Biochemist: The target is a fibronectin/fibrinogen-binding protein from Bacillales, possibly just one domain: MMRVANVNAFKQRANDLVRFVQQQLHKYQNKLAKLIEEYEQSKNKDTEQLYGELITANIYRIKQGDKEVTALNYYTNEEVVIPLNPTKSPSANAQYYYKQYNRMKTRERELQHQIQLTKDNIDYFSNNRTTITSYFCP

The starting binder is a nanobody, numbered sequentially rather than by an antibody scheme: QVQLVESGGGLVQPGRSLRLSCAASGYTLSDNSVAWYRQAPGKQRELVASIFRGDTTAYADSVKGRFTISRDNGKNTVYLQMNSLKPEDTAVYYCNVLVDDYWGQGTQVTVSS

In silico complex, binder last:
């Protein structure tokens, strides 16, 4: 009796496995793209640190109720306009920016770790796809 | 284990000078903004002087021209040179890292005749 049915069933299971591996690869590749985007945005943390420092340097001329302060960026010698929450004291506004900086710094470190783990998963599934494809696509 | 240790406080007569030191361990001060605060009994803690990452400085109006903040990167230390001291300068002086909110235990400065 012919073994054509067993060969076709074997090929179908291999195609299903390739499809599963490709789905996992797309999942992790999409995750990596989002992690990299978030990581690039976390580099904006330096602006938060600067704003906290400039509020502190100018604290004697800021009062509660101010919606912004214009201060000299001492790194570039250019003026910047720093948003303030008018319901908060000047010191609380500075602390808000320091807290944002610290949150972004911690998140940046976490993202670096997650990016590496995601790259490792991509490598794992890429190797599995290559092995399966090489076996069934001579 | 960040530690900030203030030193150099003491009892001095009006018109004299003191130099406060803030030495850090487990933390690099040269890449960071550091401030000196002071708190007199019964009063709120107030900003006295700040030195920022680019060595730009800022001072409270009450100490401008008399106090100078500086740092020695080789010793990982920030200083507050206090000249022409007045009784109103009597307080506990604290070193603070602005961004990470680290504080020392403080050093007492008493200006009295």
């Amino acid at each position: 009796m012919m073994r054509v049915a067993n060969v076709n069933a074997f090929k179908q299971r291999a195609n299903d496995l390739v499809r599963f591996v490709q789905q996992q690869l797309h999942k992790y590749q999409n995750k990596l793209a989002k992690l990299i985007e978030e990581y690039e945005q976390s580099k904006n943390k330096d602006t938060e640190q600067l704003y906290g420092e400039l509020i502190t340097a100018n604290i004697y001329r800021i009062k509660q109720g101010d919606k912004e302060v214009t201060a000299l960026n001492y790194y570039t010698n250019e003026e910047v306009v720093i948003p303030l929450n008018p319901t908060k004291s000047p010191s609380a506004n500075a602390q808000y920016y320091y807290k944002q900086y610290n949150r972004m710094k911690t998140r940046e470190r976490e993202l670096q770790h997650q990016i590496q783990l995601t790259k490792d998963n991509i490598d794992y599934f890429s190797n599995n796809r290559t092995t399966i494809t090489s076996y069934f696509c001579p | 284990q960040v530690q900030l240790v203030e030193s150099g406080g003491g009892l001095v007569q009006p018109g004299r000078s003191l130099r406060l030191s803030c030495a850090a361990s487990g933390y690099t001060l040269s890449d960071n903004s550091v401030a000196w605060y002071r708190q007199a009994p019964g009063k709120q803690r107030e900003l006295v002087a700040s030195i920022f990452r680019g060595d730009t400085t800022a001072y409270a109006d009450s100490v401008k021209g008399r106090f100078t903040i500086s740092r020695d990167n080789g010793k990982n230390t920030v200083y507050l040179q206090m000249n022409s001291l007045k009784p109103e300068d009597t307080a506990v002086y604290y070193c603070n890292v602005l961004v990470d909110d680290y504080w020392g235990q403080g050093t007492q400065v008493t200006v009295s005749s």

Where do they meet?

Structural biologist: At a helical target surface including Gln49, Glu53, Ala57, Tyr98 and Asn102, beside a loop carrying Tyr74 and Tyr75. All structures and binding outcomes here are computed predictions, not measurements.

Biochemist: What does the first round give, with Ser33 to Leu in CDR1 and Leu98 to Phe in CDR3?

Structural biologist: Much lower predicted affinity, with no reliable pose. Leucine cannot keep Ser33's hydrogen bond to target Glu53, and phenylalanine may crowd target Tyr98, where Leu98 rests.

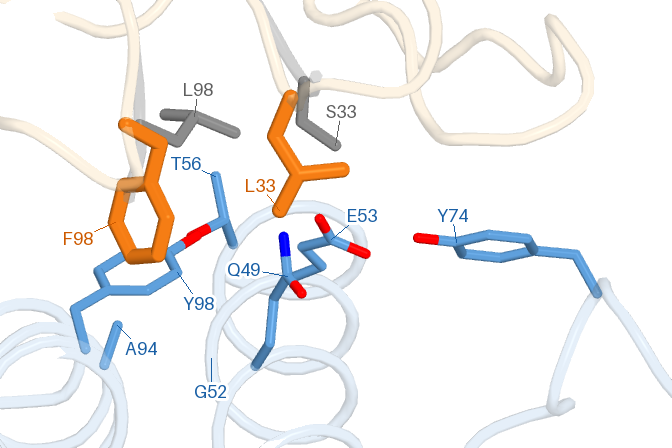
Ser33 to Leu and Leu98 to Phe overlaid on the earlier pose near target Glu53 and Tyr98, with old side chains gray, new ones orange and target residues blue. In every panel, a dashed line is a polar contact in that particular model; the text goes by what most predictions agree on, which may be fewer bonds.

Biochemist: And Phe52 to Val with Gly54 to Glu, in CDR2?

Structural biologist: Predicted affinity is far lower, and the placement is uncertain. Phe52 covers target Glu53 and Ala57, which valine may be too short to do. Glutamate also adds charge near target Tyr75.

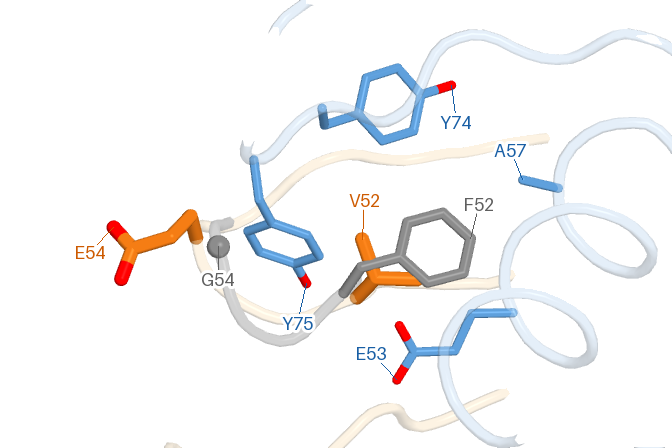
Phe52 to Val and Gly54 to Glu, with target Glu53, Ala57 and Tyr75.

Biochemist: What about Leu98 to Thr and Asp100 to Asn, in CDR3?

Structural biologist: They give much lower predicted affinity and no dependable pose. Asparagine cannot form Asp100's salt bridge to target Lys105, and threonine offers target Tyr98 less hydrophobic surface, but neither effect is isolated.

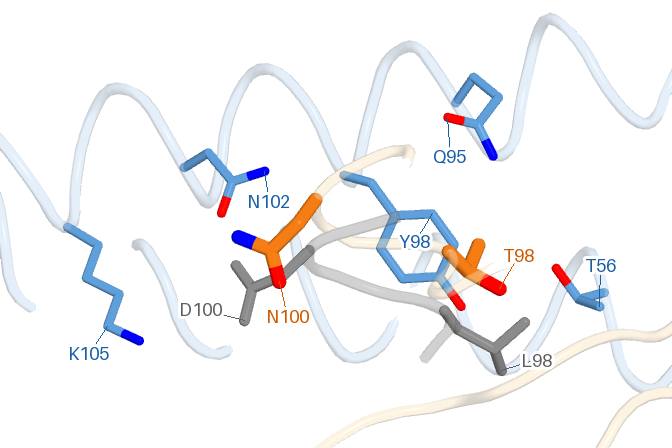
Leu98 to Thr and Asp100 to Asn, with target Tyr98 and Lys105.

Biochemist: Gly54 to Ser with Leu98 to Ile?

Structural biologist: Predicted affinity is far lower. No trustworthy complex emerges, so contacts cannot explain why such modest changes cost so much.

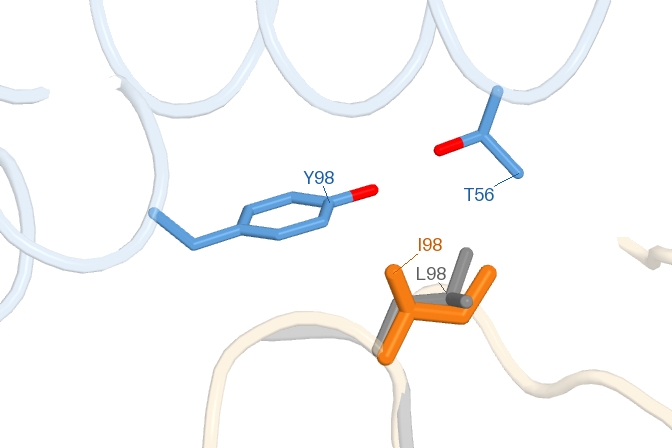
Leu98 to Ile overlaid on the earlier pose, near target Thr56 and Tyr98.

Biochemist: How do Phe52 to Trp and Arg53 to Glu fare?

Structural biologist: Predicted affinity is sharply lower, without a settled pose. Binder Arg53 forms a salt bridge with target Glu53, so reversing its charge plausibly causes repulsion. Tryptophan may also be too bulky.

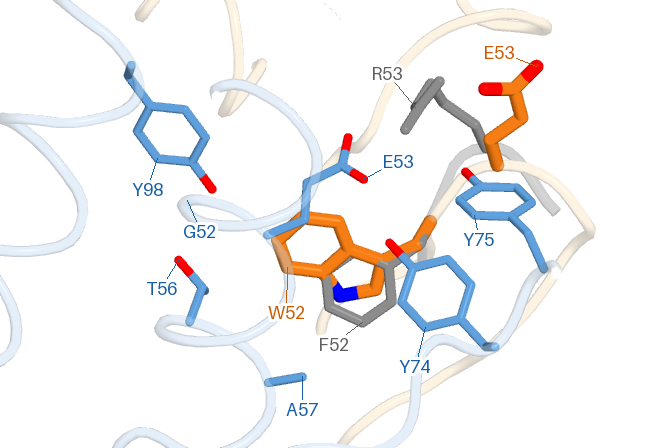
Phe52 to Trp and Arg53 to Glu overlaid on the earlier pose, near target Glu53 and Ala57.

Biochemist: And Gly54 to Arg with Val99 to Glu?

Structural biologist: Predicted affinity is higher, and this becomes the working design. Arg54 lies against target Tyr75, which glycine only grazes. Glu99 keeps valine's packing against target Tyr98 and Tyr101, trading a backbone hydrogen bond to target Asn102 for a hydrogen bond to target Gln49. The gains apparently outweigh placing an acid near target Glu53. Binder Ser33 also switches its hydrogen bond to target Tyr98.

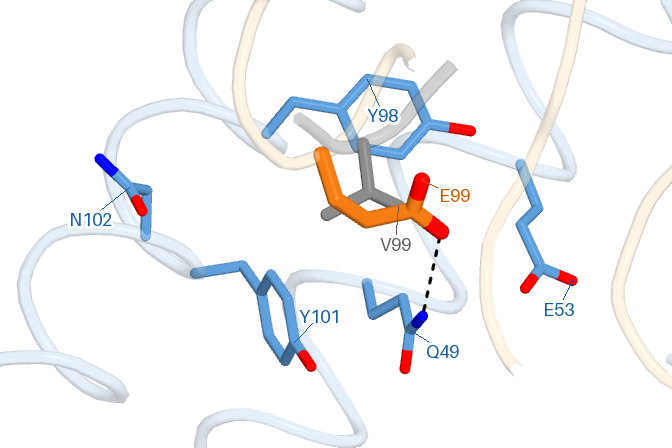
Val99 to Glu, with target Gln49, Glu53, Tyr98 and Tyr101.

Biochemist: What follows from Asp100 to Gln and Asp101 to Asn?

Structural biologist: Higher predicted affinity, so both are kept. Gln100 gives up the salt bridge to target Lys105 and hydrogen-bonds to target Asn102, while position 101 still only brushes target Gln95. Removing two negative charges beside binder Glu99 may help.

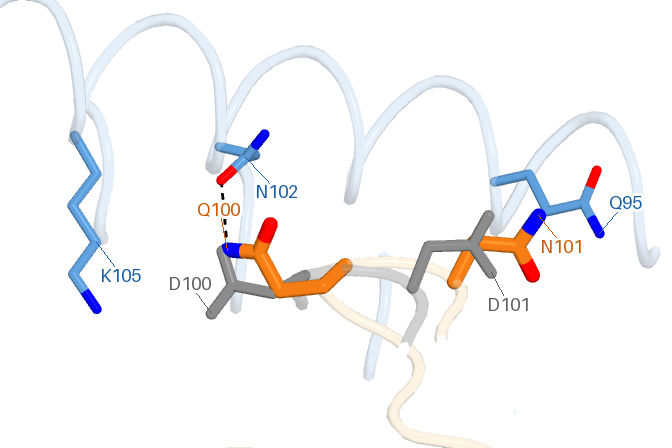
Asp100 to Gln and Asp101 to Asn, with target Gln95, Asn102 and Lys105.

Biochemist: Phe52 to Tyr with Leu98 to Asp?

Structural biologist: Predicted affinity is far lower than the working design's, and the pose is unresolved. Both mutations put polar groups at packing contacts, Phe52's with target Glu53, Thr56 and Ala57 and Leu98's with target Tyr98. Burying them may be costly.

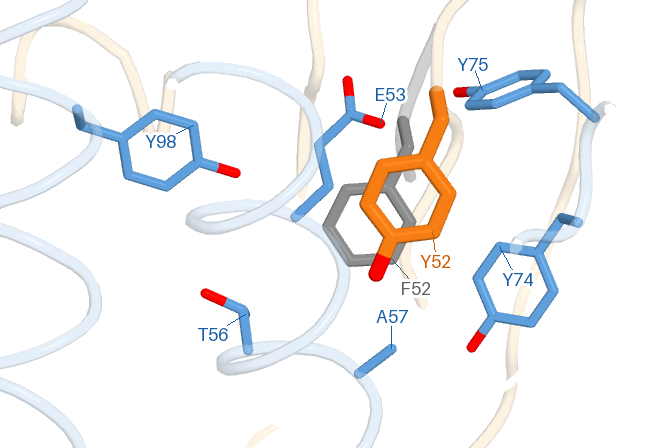
Phe52 to Tyr, with target Glu53, Thr56 and Ala57.

Biochemist: What happens with Ser33 to Gly and Arg53 to Gly?

Structural biologist: This round has lower predicted affinity. Position 33 lets go of target Tyr98, and position 53 loses its salt bridge and its hydrogen bonds to target Gln49 and Tyr75. New CDR3 contacts with target Thr56 and Asn102 apparently do not compensate.

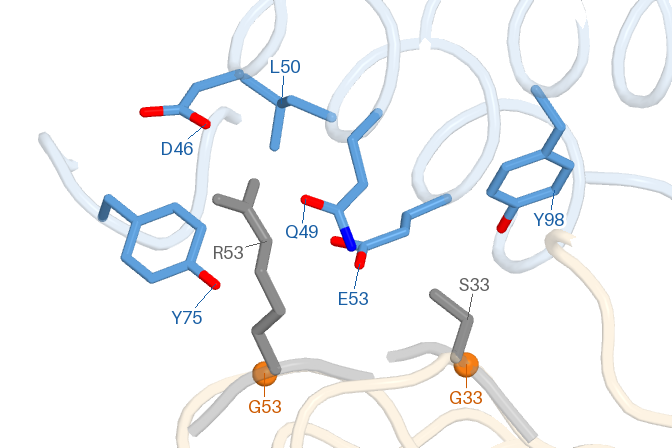
Ser33 to Gly and Arg53 to Gly, with target Gln49, Glu53, Tyr75 and Tyr98.

Biochemist: And Glu99 to Ile with Gln100 to Asp?

Structural biologist: Predicted affinity is lower. Ile99 still packs and gains a backbone hydrogen bond to target Asn102, but Asp100 loses glutamine's bond to that residue. Target Gln49 loses hydrogen bonds from binder Glu99 and Asp31, and binder Ser33 returns from target Tyr98 to Glu53. That polar network seems to matter.

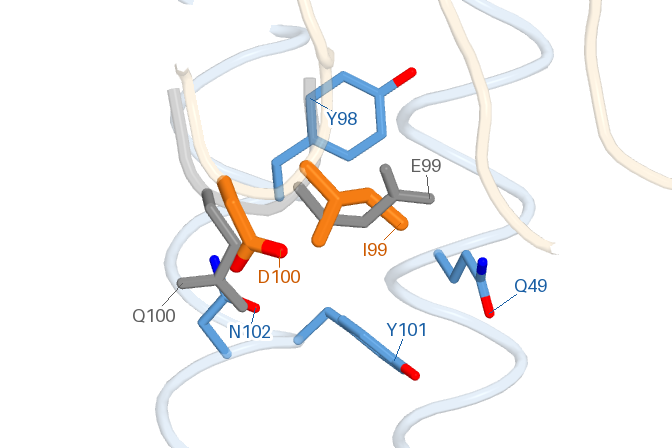
Glu99 to Ile and Gln100 to Asp, with target Gln49, Tyr98 and Asn102.

Biochemist: Arg53 to Met with Glu99 to Val?

Structural biologist: The pair has much lower predicted affinity and no convincing pose. Neither new side chain can replace the hydrogen bonds to target Gln49, and methionine forms no salt bridge. Earlier designs keep a pose with Val99 or without Arg53, so the combined loss may be responsible.

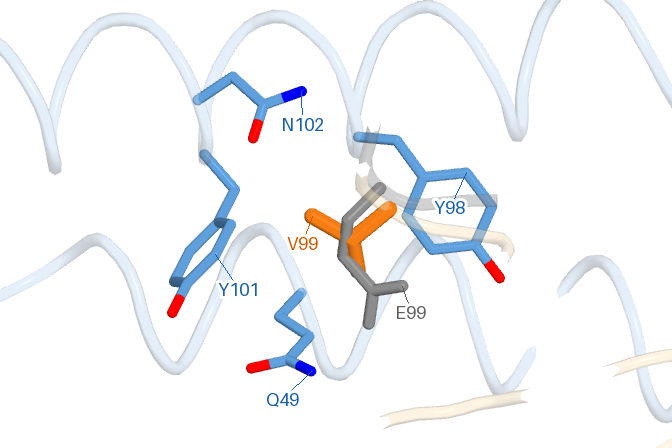
Glu99 to Val, with target Gln49, Tyr98 and Tyr101.

Biochemist: What about Thr56 to Tyr in CDR2, with Gln100 to Ile?

Structural biologist: Predicted affinity is higher, and both join the working design. Threonine simply rests against target Tyr74, whereas Tyr56 packs against both loop tyrosines and hydrogen-bonds to Tyr74's backbone. Ile100 loses the bond to target Asn102, while binder Asn101 settles against target Gln95. The new ring is the likelier contributor, though it is not isolated.

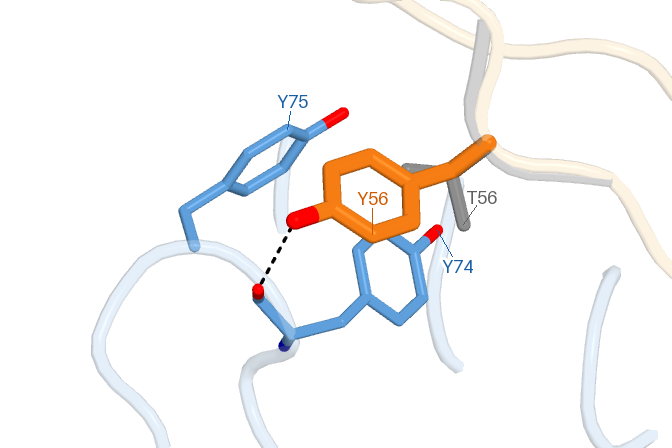
Thr56 to Tyr, with target Tyr74 and Tyr75.

Biochemist: And Ser33 to Asn with Glu99 to Tyr?

Structural biologist: Predicted affinity is far lower. Both new residues gain hydrogen bonds to target Glu53, but binder Asp31 loses target Gln49 and framework Ala60 loses target Tyr60. The larger side chains may shift the whole nanobody.

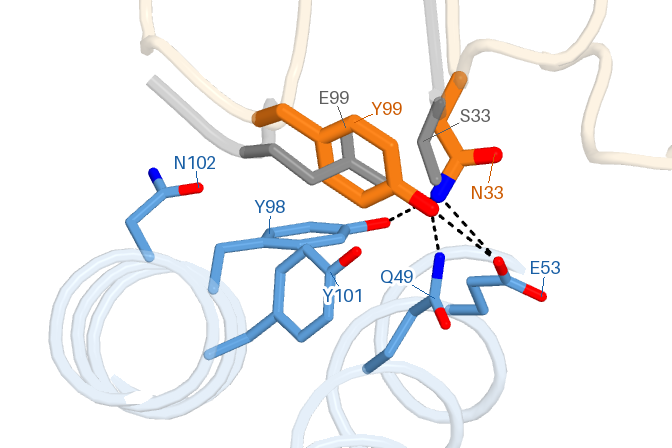
Ser33 to Asn and Glu99 to Tyr, with target Gln49, Glu53 and Tyr98.

Biochemist: Asp31 to His in CDR1, with Ala58 to Leu in CDR2?

Structural biologist: Again, much lower predicted affinity. His31 keeps the backbone bond to target Gln49, and Leu58 still meets target Ala57. Binder Ala60 loses target Tyr60, but the contacts hardly explain so large a drop.

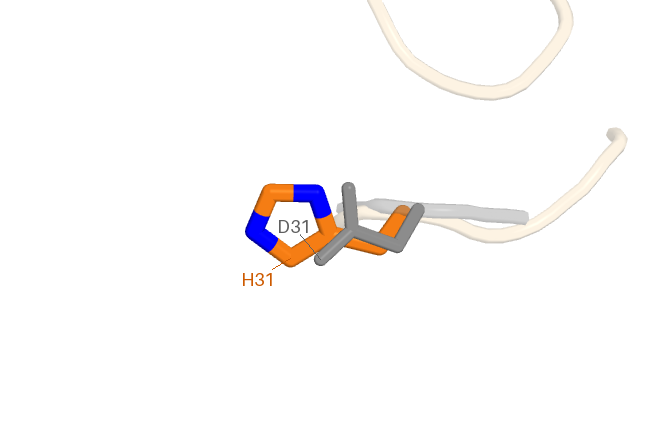
Asp31 to His, with no target residue close enough to draw.

Biochemist: How about Arg54 to Ile and Ile100 to Arg?

Structural biologist: Predicted affinity comes out far lower. Ile54 adds packing against target Tyr74, and Arg100 hydrogen-bonds to target Asn102. However, binder Ser33 and Asn101 lose packing, and Arg53's bond to target Tyr75 no longer uses the backbone. Local gains may come at the expense of the wider fit.

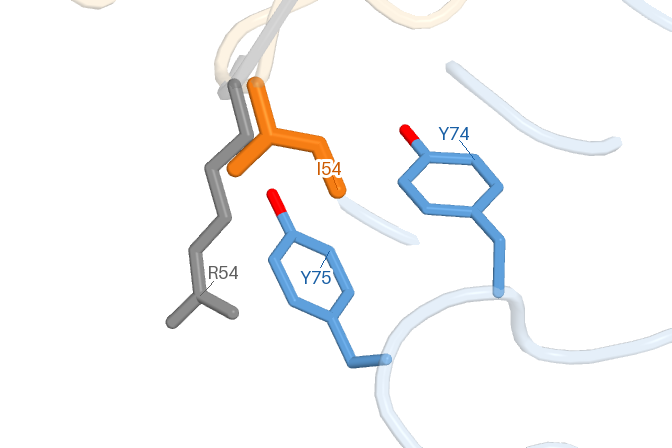
Arg54 to Ile, with target Tyr74 and Tyr75.

Biochemist: Tyr56 to His with Leu98 to Gly?

Structural biologist: Predicted affinity is about unchanged, so the working design stays. His56 still packs against the target's loop tyrosines without the hydrogen bond, and Gly98 scarcely reaches target Tyr98. Leucine's packing therefore looks dispensable, and earlier losses involving it may reflect unsuitable replacements or the accompanying mutations.

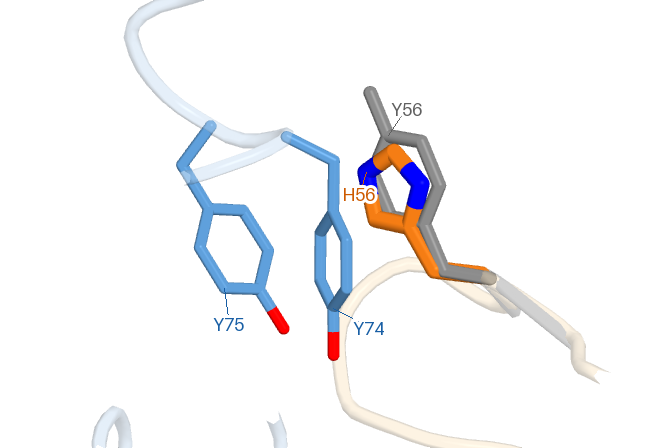
Tyr56 to His, with target Tyr74 and Tyr75.

Biochemist: And Arg53 to Trp with Leu98 to Tyr?

Structural biologist: That gives much lower predicted affinity. Trp53 reaches target Asp46 and hydrogen-bonds to target Glu53, but forfeits the salt bridge and target Tyr75. The new tyrosine adds contact with target Thr56, while binder Ser33 and Ala58 lose their partners, suggesting crowding.

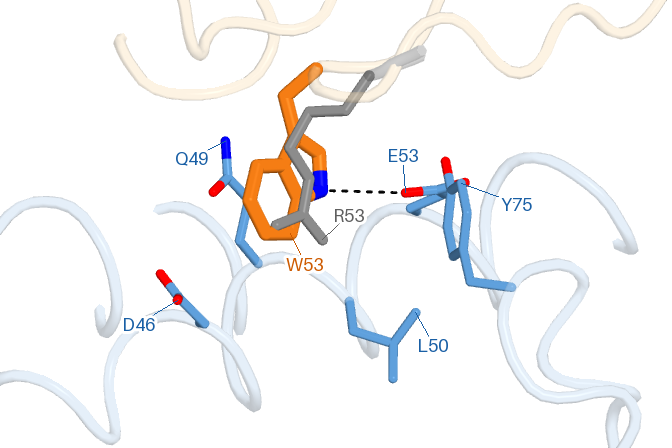
Arg53 to Trp, with target Asp46, Gln49, Glu53 and Tyr75.

Biochemist: Which design is best overall?

Structural biologist: The one carrying Gly54 to Arg, Thr56 to Tyr, Val99 to Glu, Asp100 to Ile and Asp101 to Asn. Its predicted affinity is far higher than the starting design's, and its interface is confidently modelled: QVQLVESGGGLVQPGRSLRLSCAASGYTLSDNSVAWYRQAPGKQRELVASIFRRDYTAYADSVKGRFTISRDNGKNTVYLQMNSLKPEDTAVYYCNVLEINYWGQGTQVTVSS

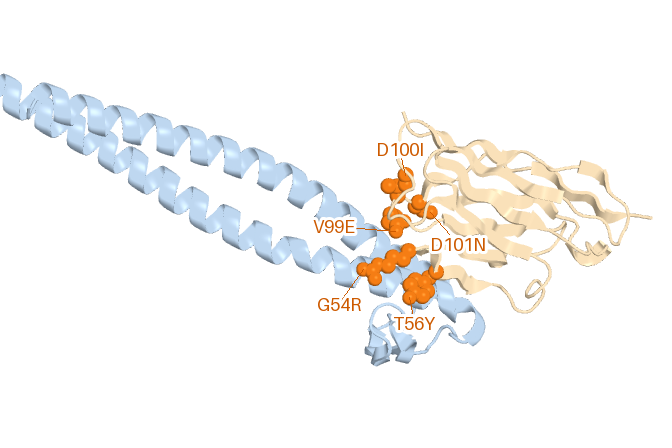
The final complex, with the target pale blue, the binder pale orange and mutated side chains as orange spheres.

Biochemist: So what does this target want from a binder?

Structural biologist: The predictions favor Arg53 linking target Gln49, Glu53 and Tyr75, with Phe52 covering the helix around target Ala57. Against the target's tyrosine loop they favor Arg54 and a ring at 56. They also favor a small hydrogen-bonding Ser33 facing target Tyr98, Glu99 reaching target Gln49, and uncharged residues at 100 and 101. Framework Leu47 and Ala60 extend the interface to target Ile59 and Tyr60.

They disfavor replacing binder Phe52 or Arg53, or adding bulk at 33, 58 or 98, even when that adds local contacts. Every round pairs two mutations, so each single-position preference remains an inference.